# A nanobody against a plasmid stabilization protein, mutation by mutation

The surface our nanobody covers combines strands, helices and the N-terminal tail of its target, a plasmid stabilization system protein from Calycomorphotria hydatis. Nothing here is measured: the structures are computed, and each change in binding reflects how a structure prediction model rates that mutant's interface.

Target: MSYRVVFTPRAERELDQATDWWSENRDHFQAANWYIGFSDKIYGLADNPLLWPVADENDLVDFEVRQLNYGLSSHPTHRALFTVIEPDVVLVLTIRHLAQHRLTADDLDVTPN

Starting nanobody: QVQLVESGGGLVQSGDSLRLSCTASGRPISDFFMGWYRQAPGKRRELVADIHFNGYTLYADSVKGRFTISRDNTKDTVYLQMNSLKPEDTAVYYCNAIDRSTFVDYWGKGTQVTVSS

Here is the predicted structure of the unmutated complex.
């Protein structure tokens, strides 16, 4: 384990909202399974995050954006967009359903310090 | 600004347990992503465990099943329960906080853990 994985406030909210959607529109078991499974995959970014593919949205920003897909079945339903920042932090920028619109630069805004 | 103070380190024997505490002052720990690092002599500092906003925890492979991170927001304190300690766990343990909005990090001064065989 060599990277710390953290979320923007937006990504935190989006993960919660998607989990609530599963609970309201399917059932609590599917919501829990989705949440645990996606969280496990996202936290797996602590290992070799740079092996994950660059996202198409990379042309919207001046930093490298990568993506990881997840679904309960063999067909992914969601993706997490992330970037690696120094010194060894993975920043999860947004979590989106795969059917959502192409992101804009504002959707990927990071407040660096 | 936030100040982090670690406590609970010491000298123990292989197989013993220790509980480290990290108390934040100046700002609540709910403002931060909290984690524990350690640094052994001559080695790079390594992430040992972190705890996320949703309670999810992550551990280095070398400590999985032996160490448990937890937090108490009412006491502004993060804990590291270290069971089945081994000599290779000997290190200075540091508390780290990453600001959830700015991503600036803060470090404690560290607490020494020494595990004799």
């Amino acid at each position: 384990m060599s990277y710390r994985v953290v979320f923007t406030p937006r990504a935190e909210r989006e993960l919660d909202q998607a989990t609530d959607w599963w609970s309201e529109n399917r059932d609590h078991f599917q919501a829990a399974n989705w949440y645990i499974g996606f969280s496990d995959k996202i936290y797996g970014l602590a290992d070799n995050p740079l092996l994950w593919p660059v996202a198409d949205e990379n042309d919207l920003v001046d930093f490298e954006v990568r993506q990881l897909n997840y679904g309960l079945s063999s067909h992914p339903t969601h993706r997490a967009l992330f970037t690696v920042i120094e010194p060894d932090v993975v920043l999860v920028l947004t979590i989106r359903h795969l059917a959502q619109h192409r992101l804009t630069a504002d959707d990927l805004d990071v407040t660096p310090n | 600004q936030v100040q982090l103070v670690e406590s609970g380190g010491g000298l123990v024997q292989s197989g013993d347990s220790l509980r480290l505490s990290c108390t934040a002052s100046g700002r609540p720990i709910s403002d931060f992503f909290m984690g524990w690092y350690r640094q052994a002599p001559g080695k790079r500092r390594e992430l040992v465990a972190d705890i996320h906003f949703n309670g999810y925890t992550l551990y280095a492979d070398s400590v999985k099943g032996r160490f448990t991170i937890s937090r108490d927001n009412t006491k502004d304190t993060v804990y590291l329960q270290m069971n089945s300690l081994k000599p290779e766990d000997t290190a200075v343990y540091y508390c780290n906080a990453i600001d959830r909005s700015t991503f600036v990090d803060y470090w404690g001064k560290g607490t020494q853990v020494t595990v004799s065989s």

Numbering runs sequentially along each chain and follows no antibody scheme. Mutations are always in the nanobody, and each mutant is compared with the working design, the best so far.

## G35A and S101Y

Suppose the starting design acquires G35A and S101Y: which way would binding move?

Prediction: Upward, most likely. In CDR1, Gly35 only grazes target Arg4, whereas the methyl group of Ala35 rests against it. In CDR3, Ser101 has no steady partner, while Tyr101 lies against target Pro9, a pairing that suits an aromatic ring. Nanobody Asn54 loses some contact with target Tyr35. Either mutation could account for the gain, and both enter the working design.

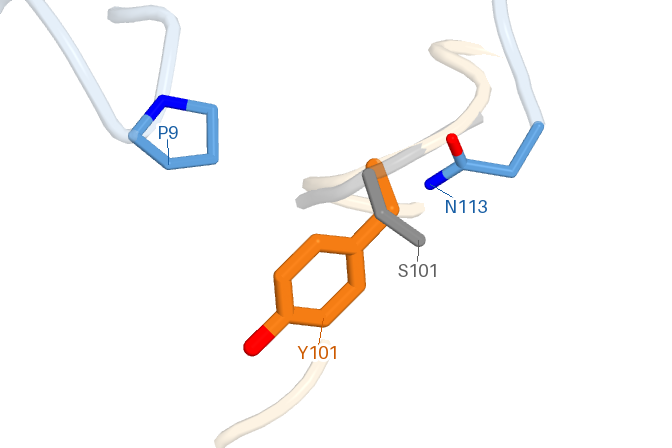
S101Y beside target Pro9 and Asn113, with the old side chain gray, the new one orange and the target's residues blue. These views use one predicted model apiece and draw its polar contacts as dashes; the text follows the consensus of the predictions, so the two can differ.

## I98T

A basic question: what does I98T do to affinity for the target?

Prediction: It reduces it sharply. Ile98, in CDR3, leans on target Arg4, whose long stem offers a nonpolar surface. Threonine keeps the branched shape but is shorter and more polar, so it probably covers that stem poorly. The mutant cannot be placed reliably on the target, and Ile98 stays.

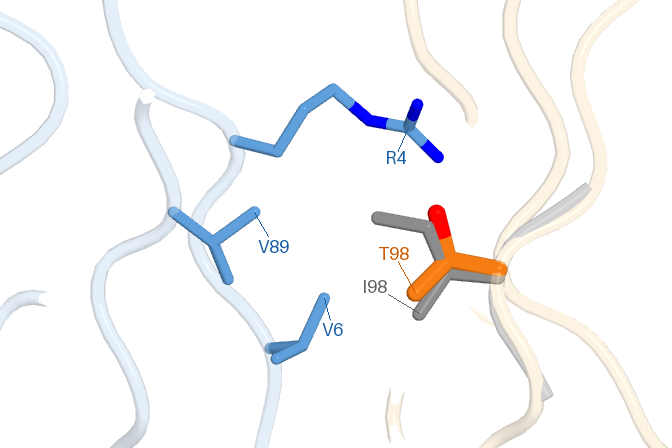
I98T laid onto the earlier design's pose, with target Arg4, Val6 and Val89.

## D50W

Is binding worse or better with D50W?

Prediction: Much worse. Asp50, in CDR2, forms a salt bridge with target Arg4. Tryptophan removes the negative charge and adds a bulky double ring, and either change might explain why no convincing complex emerges. We keep the aspartate.

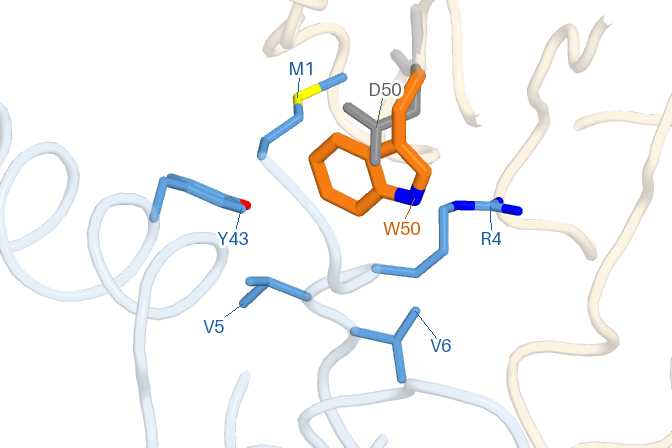
D50W laid onto the earlier design's pose, with target Met1, Arg4, Val5, Val6 and Tyr43.

## F103V

Which direction does affinity move with F103V?

Prediction: Steeply downward. Phe103, in CDR3, spreads across target Val6, Thr8 and Leu91, a largely hydrophobic patch. Valine is hydrophobic too, but presumably too short to span it. The binding arrangement becomes uncertain, and the mutation is dropped.

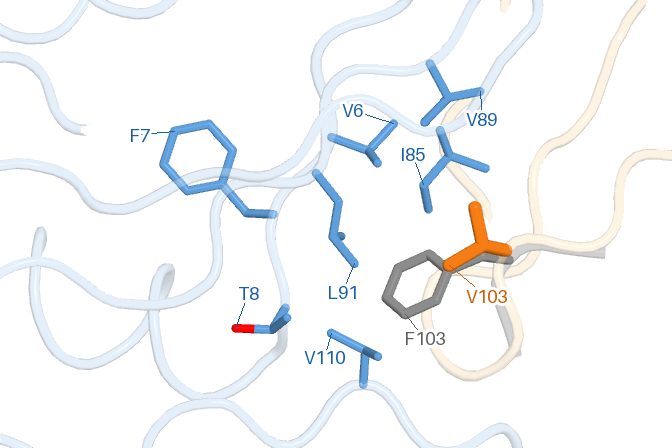
F103V among target Val6, Phe7, Thr8, Ile85, Val89, Leu91 and Val110.

## F53Y

If the working design takes on F53Y, where would binding go?

Prediction: Probably nowhere; it stays about level. Phe53, in CDR2, touches target Phe7 and Glu12. Tyr53 keeps only the Glu12 contact, and its hydroxyl gains no hydrogen bond. Either ring seems acceptable here, and with nothing gained, Phe53 remains.

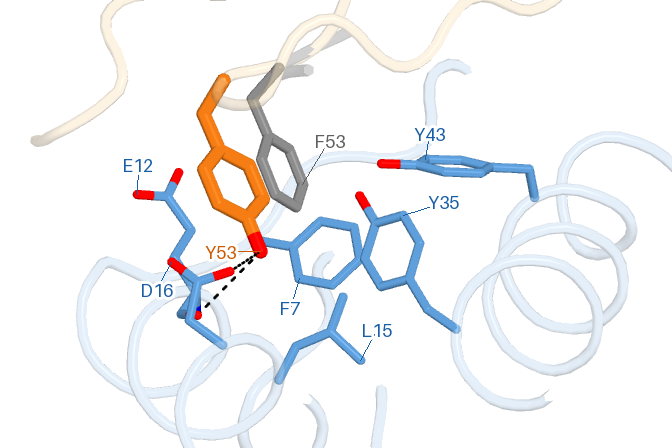
F53Y near target Phe7, Glu12, Leu15, Asp16, Tyr35 and Tyr43.

## Y59K and R100S

What do Y59K and R100S together do to affinity?

Prediction: They lower it greatly. Tyr59, in CDR2, only brushes target Met1, while Arg100, in CDR3, makes a salt bridge with target Glu12. Serine has neither the reach nor the charge for that bridge, which makes it the natural suspect, but the new lysine could also contribute. The model finds no dependable fit, and neither mutation is kept.

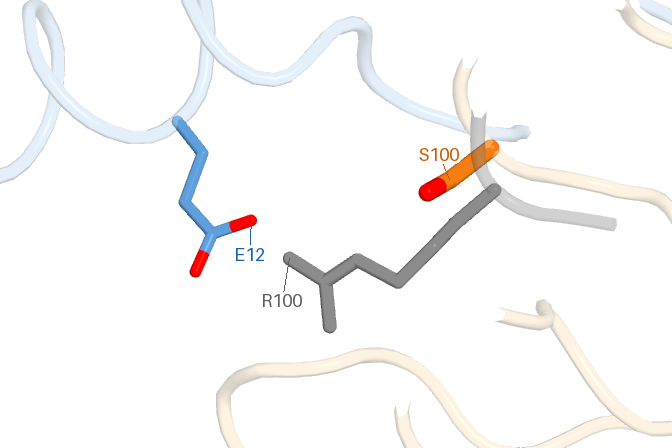
R100S beside target Glu12.

## H52Y

Does H52Y make binding worse or better?

Prediction: Worse. In the working design, His52 of CDR2 hydrogen-bonds to the backbone of target Val5 and sits against Val5 and Tyr43. Tyr52 preserves the packing but loses the bond, and nanobody Asn54 regains contact with target Tyr35 without making up the difference. Histidine's compact ring probably holds a polar atom where the longer tyrosine cannot, so it stays.

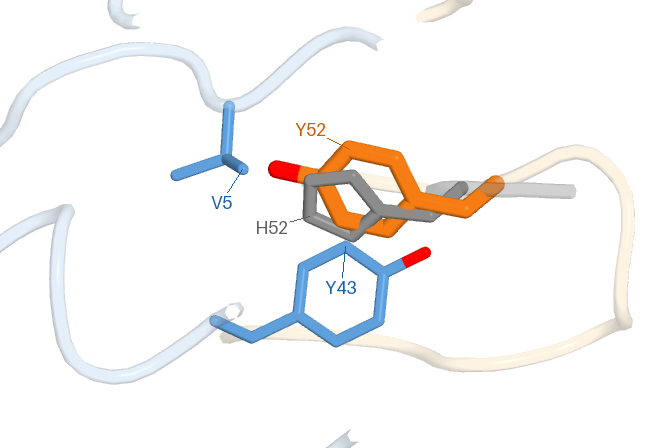
H52Y with target Val5 and Tyr43.

## M34K and I98Q

Which way does affinity go with M34K and I98Q?

Prediction: Far downward. Met34, in CDR1, scarcely reaches target Arg4, whereas Ile98 lies against it, and the mutant has no trustworthy placement. Glutamine, like threonine earlier, makes position 98 polar. However, position 34 usually faces a nanobody's core, where lysine could disturb the fold, so we cannot assign the blame. Both are discarded.

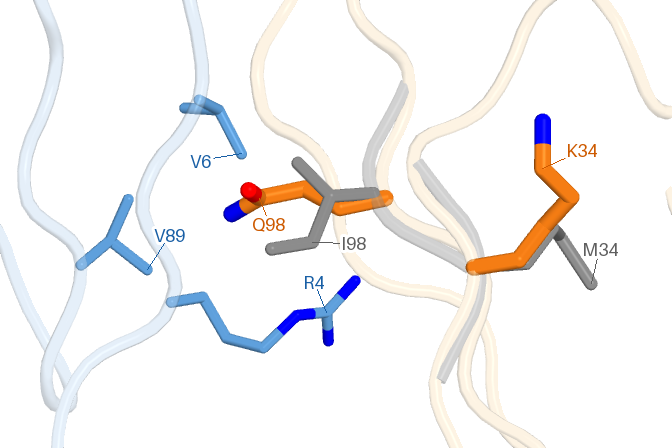
I98Q and M34K laid onto the earlier design's pose, with target Arg4, Val6 and Val89.

## F33L

Imagine the working design with F33L: how would binding respond?

Prediction: It most likely weakens. Phe33, in CDR1, lays its ring against target Val6 and Phe7 while making a backbone hydrogen bond to Arg4. Leu33 retains that bond, but its side chain meets Arg4 instead, and nanobody Phe103 loses touch with target Thr8. A flat ring appears to cover this strand better, and leucine is not adopted.

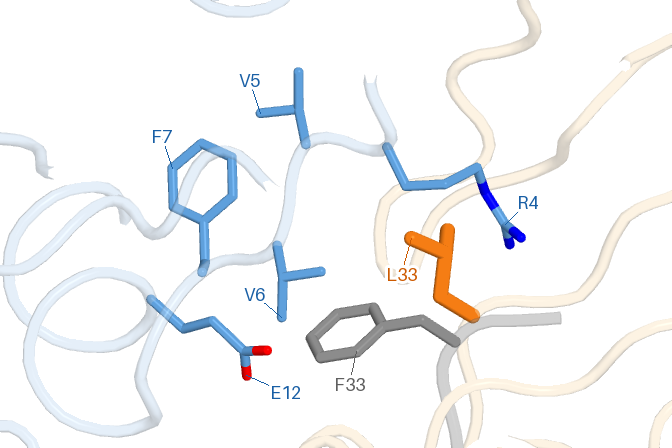
F33L alongside target Arg4, Val5, Val6, Phe7 and Glu12.

## I98Y

What, simply put, does I98Y do to affinity?

Prediction: It cuts it severely. Tyrosine offers more surface than isoleucine for covering target Arg4, and aromatic rings often stack with arginine, yet no credible complex forms. Taken with the threonine result, this suggests a snug site that needs both the size and the nonpolar character of Ile98, which we retain.

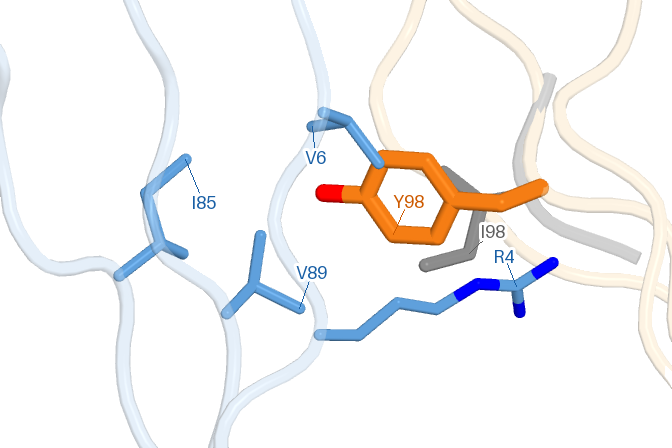
I98Y near target Arg4, Val6, Ile85 and Val89.

## F103N

Is the nanobody a worse or better binder with F103N?

Prediction: Far worse. A small polar amide replaces the ring that covers target Val6, Thr8 and Leu91, and the model cannot settle on an arrangement. Like valine, asparagine probably leaves much of the patch bare, and it is also costly to bury. Phe103 stays.

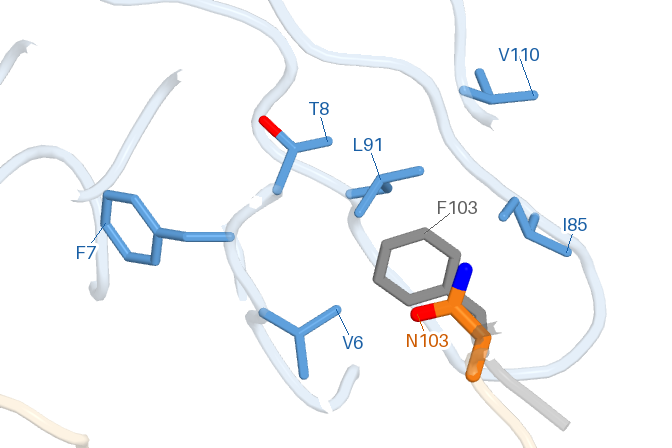
F103N among target Val6, Phe7, Thr8, Ile85, Leu91 and Val110.

## Y56R

In which direction does Y56R take affinity?

Prediction: Sharply downward. Tyr56, in CDR2, hydrogen-bonds to Asp40 and rests against Tyr43, both on a target helix. Arginine could in principle pair with the aspartate, but the mutant finds no reliable position. A rigid ring with a polar tip may matter more here than opposite charge, and the mutation is set aside.

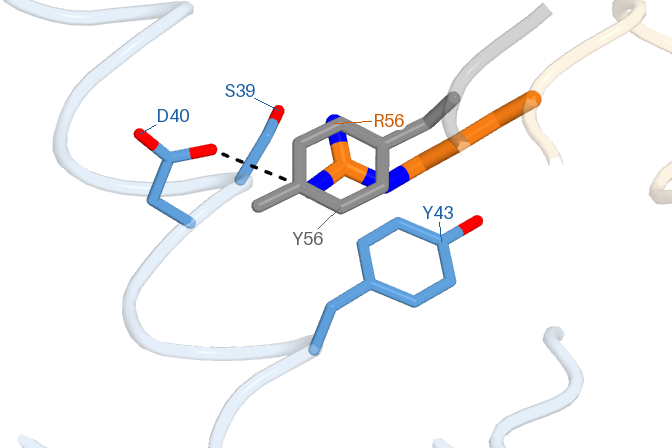
Y56R facing target Ser39, Asp40 and Tyr43.

## F33I and A35T

Were the working design to gain F33I and A35T, which way would binding move?

Prediction: A long way down, most likely. Isoleucine removes the ring that meets target Val6 and Phe7, as leucine did, while threonine enlarges the small side chain next to target Arg4. Lost coverage, crowding or both could explain why the complex is left undefined. Neither mutation goes forward.

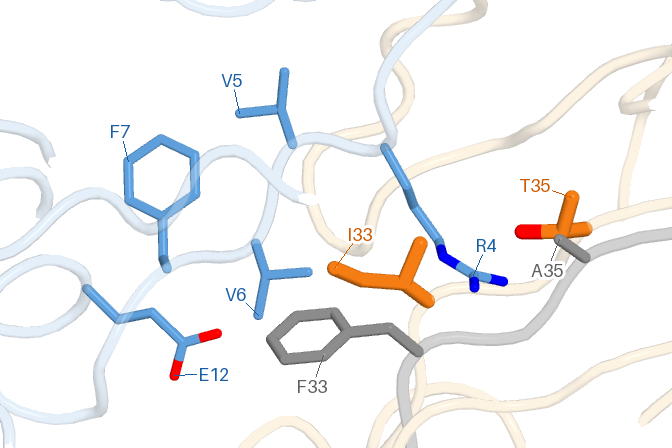
F33I and A35T with target Arg4, Val5, Val6, Phe7 and Glu12.

## F103K

And what does F103K do to affinity?

Prediction: It reduces it drastically. Lysine has the length that valine and asparagine lack, but it is narrow and brings a charge to the patch of target Val6, Thr8 and Leu91. Again there is no believable fit. Together these substitutions point to a need for a broad hydrophobic face, so we keep Phe103.

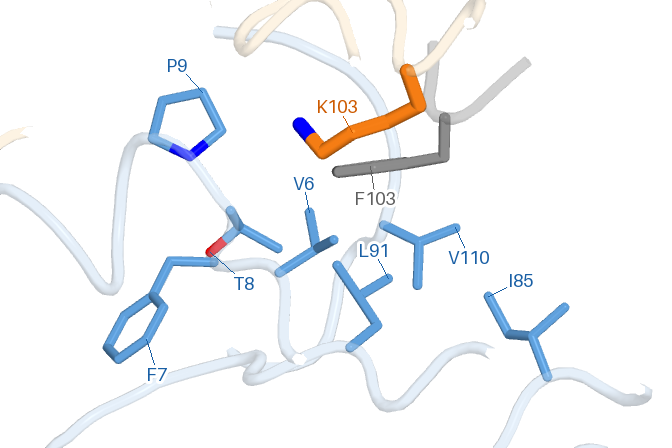
F103K among target Val6, Phe7, Thr8, Pro9, Ile85, Leu91 and Val110.

## N96Q

Is binding worse or better with N96Q?

Prediction: Considerably worse. Asn96, in CDR3, hydrogen-bonds to target Arg4. Glutamine carries the same amide on a chain one carbon longer, yet the model no longer docks the nanobody with any certainty. The space around Arg4 probably leaves little room for extra length, and Asn96 remains.

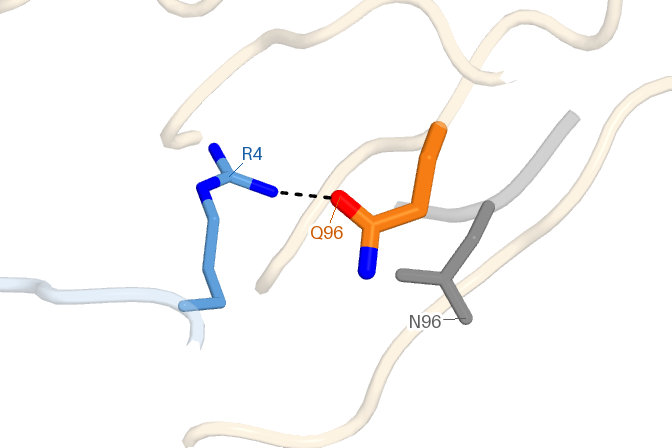
N96Q beside target Arg4.

## H52R

Which direction does affinity move with H52R?

Prediction: Downward. Arg52 gives up histidine's contacts with target Val5 and Tyr43, and the nanobody binds in a different orientation. There the arginine forms salt bridges with target Asp16 and Asp20, hydrogen-bonds to the Asp16 backbone and touches Thr19 and Tyr35. Attractive contacts at one residue do not guarantee a better interface overall. As with tyrosine, the bond to Val5 is gone, which may explain the loss, and His52 stays.

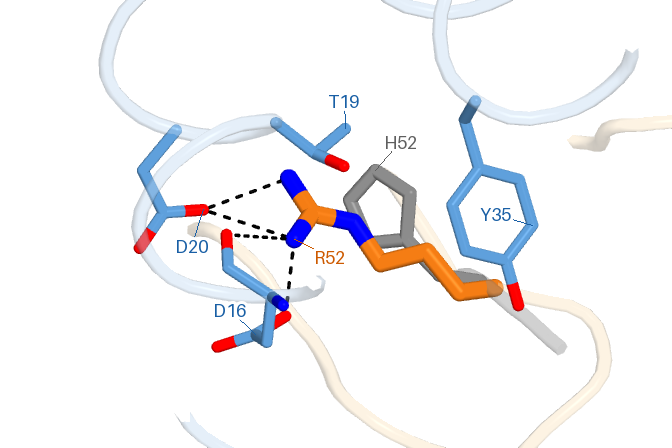
H52R with the old binder laid onto the new pose, near target Asp16, Thr19, Asp20 and Tyr35.

## F33Y

Suppose the working design acquires F33Y: where would binding go?

Prediction: Upward, most likely. Tyr33 keeps the backbone bond to target Arg4 and the contact with Val6. Where phenylalanine simply rests against Phe7, tyrosine hydrogen-bonds to that residue's backbone, and to Glu12 as well. Nearby, nanobody Phe103 picks up target Phe7, while nanobody Phe53 lets go of Glu12. The advantage probably comes from keeping the ring that leucine and isoleucine lack while adding a hydroxyl with partners in reach. F33Y joins the working design.

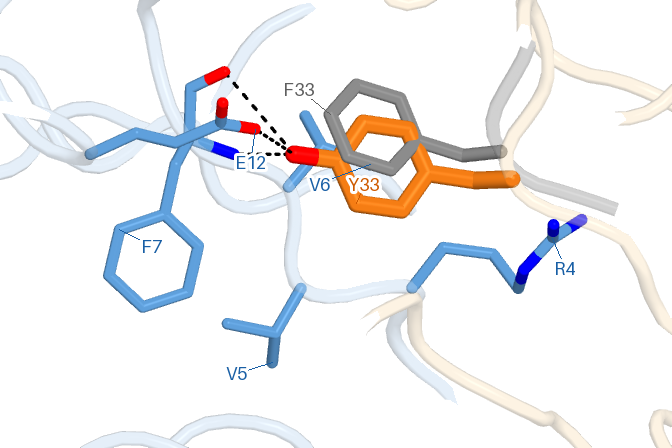
F33Y alongside target Arg4, Val5, Val6, Phe7 and Glu12.

## L58Y and Y101K

What is the effect of L58Y and Y101K on affinity?

Prediction: They reduce it heavily. Leu58, in CDR2, nestles against target Met1 and Tyr43, and Tyr101 covers target Pro9. A bulkier ring may crowd the first site, and lysine may be a poor partner for proline at the second. With no secure placement to inspect, we cannot separate the two, and both are left behind.

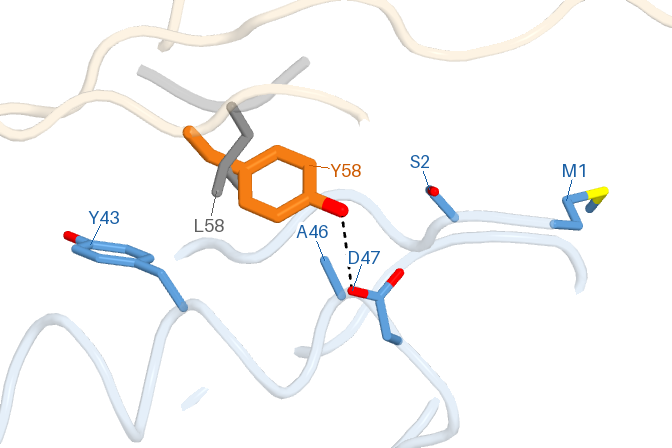
L58Y near target Met1, Ser2, Tyr43, Ala46 and Asp47.

## Y56L

Does binding come out worse or better with Y56L?

Prediction: Much worse. Leu56 still touches target Tyr43 and also meets Ser39, but it loses tyrosine's hydrogen bond and packing with Asp40. Nanobody Phe103 also slips off target Phe7. Since arginine fares badly too, this helix seems to need the ring and hydroxyl together. Tyr56 stays.

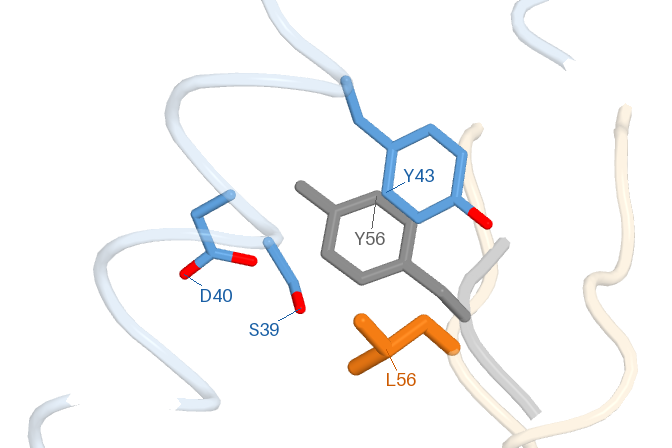
Y56L facing target Ser39, Asp40 and Tyr43.

## The final design

The best design carries G35A, S101Y and F33Y. It is predicted to bind far better than the starting nanobody, although confidence in its modelled interface is only moderate.

Final nanobody: QVQLVESGGGLVQSGDSLRLSCTASGRPISDFYMAWYRQAPGKRRELVADIHFNGYTLYADSVKGRFTISRDNTKDTVYLQMNSLKPEDTAVYYCNAIDRYTFVDYWGKGTQVTVSS

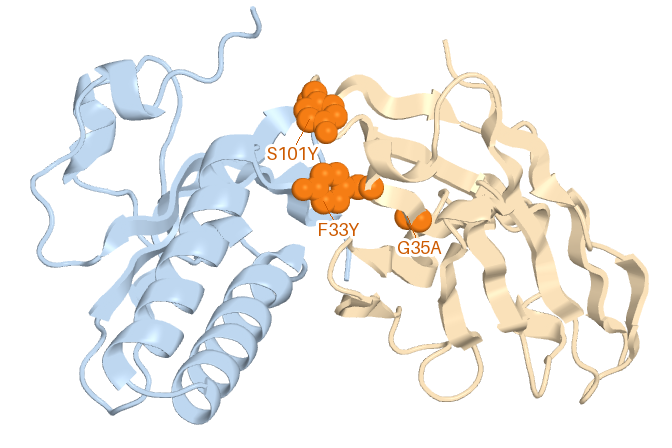
The whole final complex, with the target pale blue, the nanobody pale orange and the side chains that differ from the start as orange spheres.

## What this target wants from a binder

The predictions favor a close fit around target Arg4: a negative charge at nanobody position 50, a short amide at 96 and a branched hydrocarbon, isoleucine, at 98. Along the same stretch of target, they favor phenylalanine at 103 to cover Val6, Phe7, Thr8 and Leu91, and tyrosine at 33 to touch Val6 while bonding to the Phe7 backbone and Glu12. In CDR2, they prefer histidine at 52 for the backbone of target Val5, and tyrosine at 56 for target Asp40 and Tyr43, while 53 accepts phenylalanine or tyrosine.

The nanobody's Ala35, Leu58, Arg100 and Tyr101 also look worth keeping, for target Arg4, Met1 and Tyr43, Glu12, and Pro9 respectively, though each is tested only alongside another mutation.

The predictions argue against enlarging the side chains at 50, 96 or 98, making 98 polar, or giving up the rings at 33, 56 and 103. They also discourage arginine at 52 or 56, however inviting the target's aspartates look. What they reward is keeping the shapes that fit and adding a polar group where a partner is already within reach.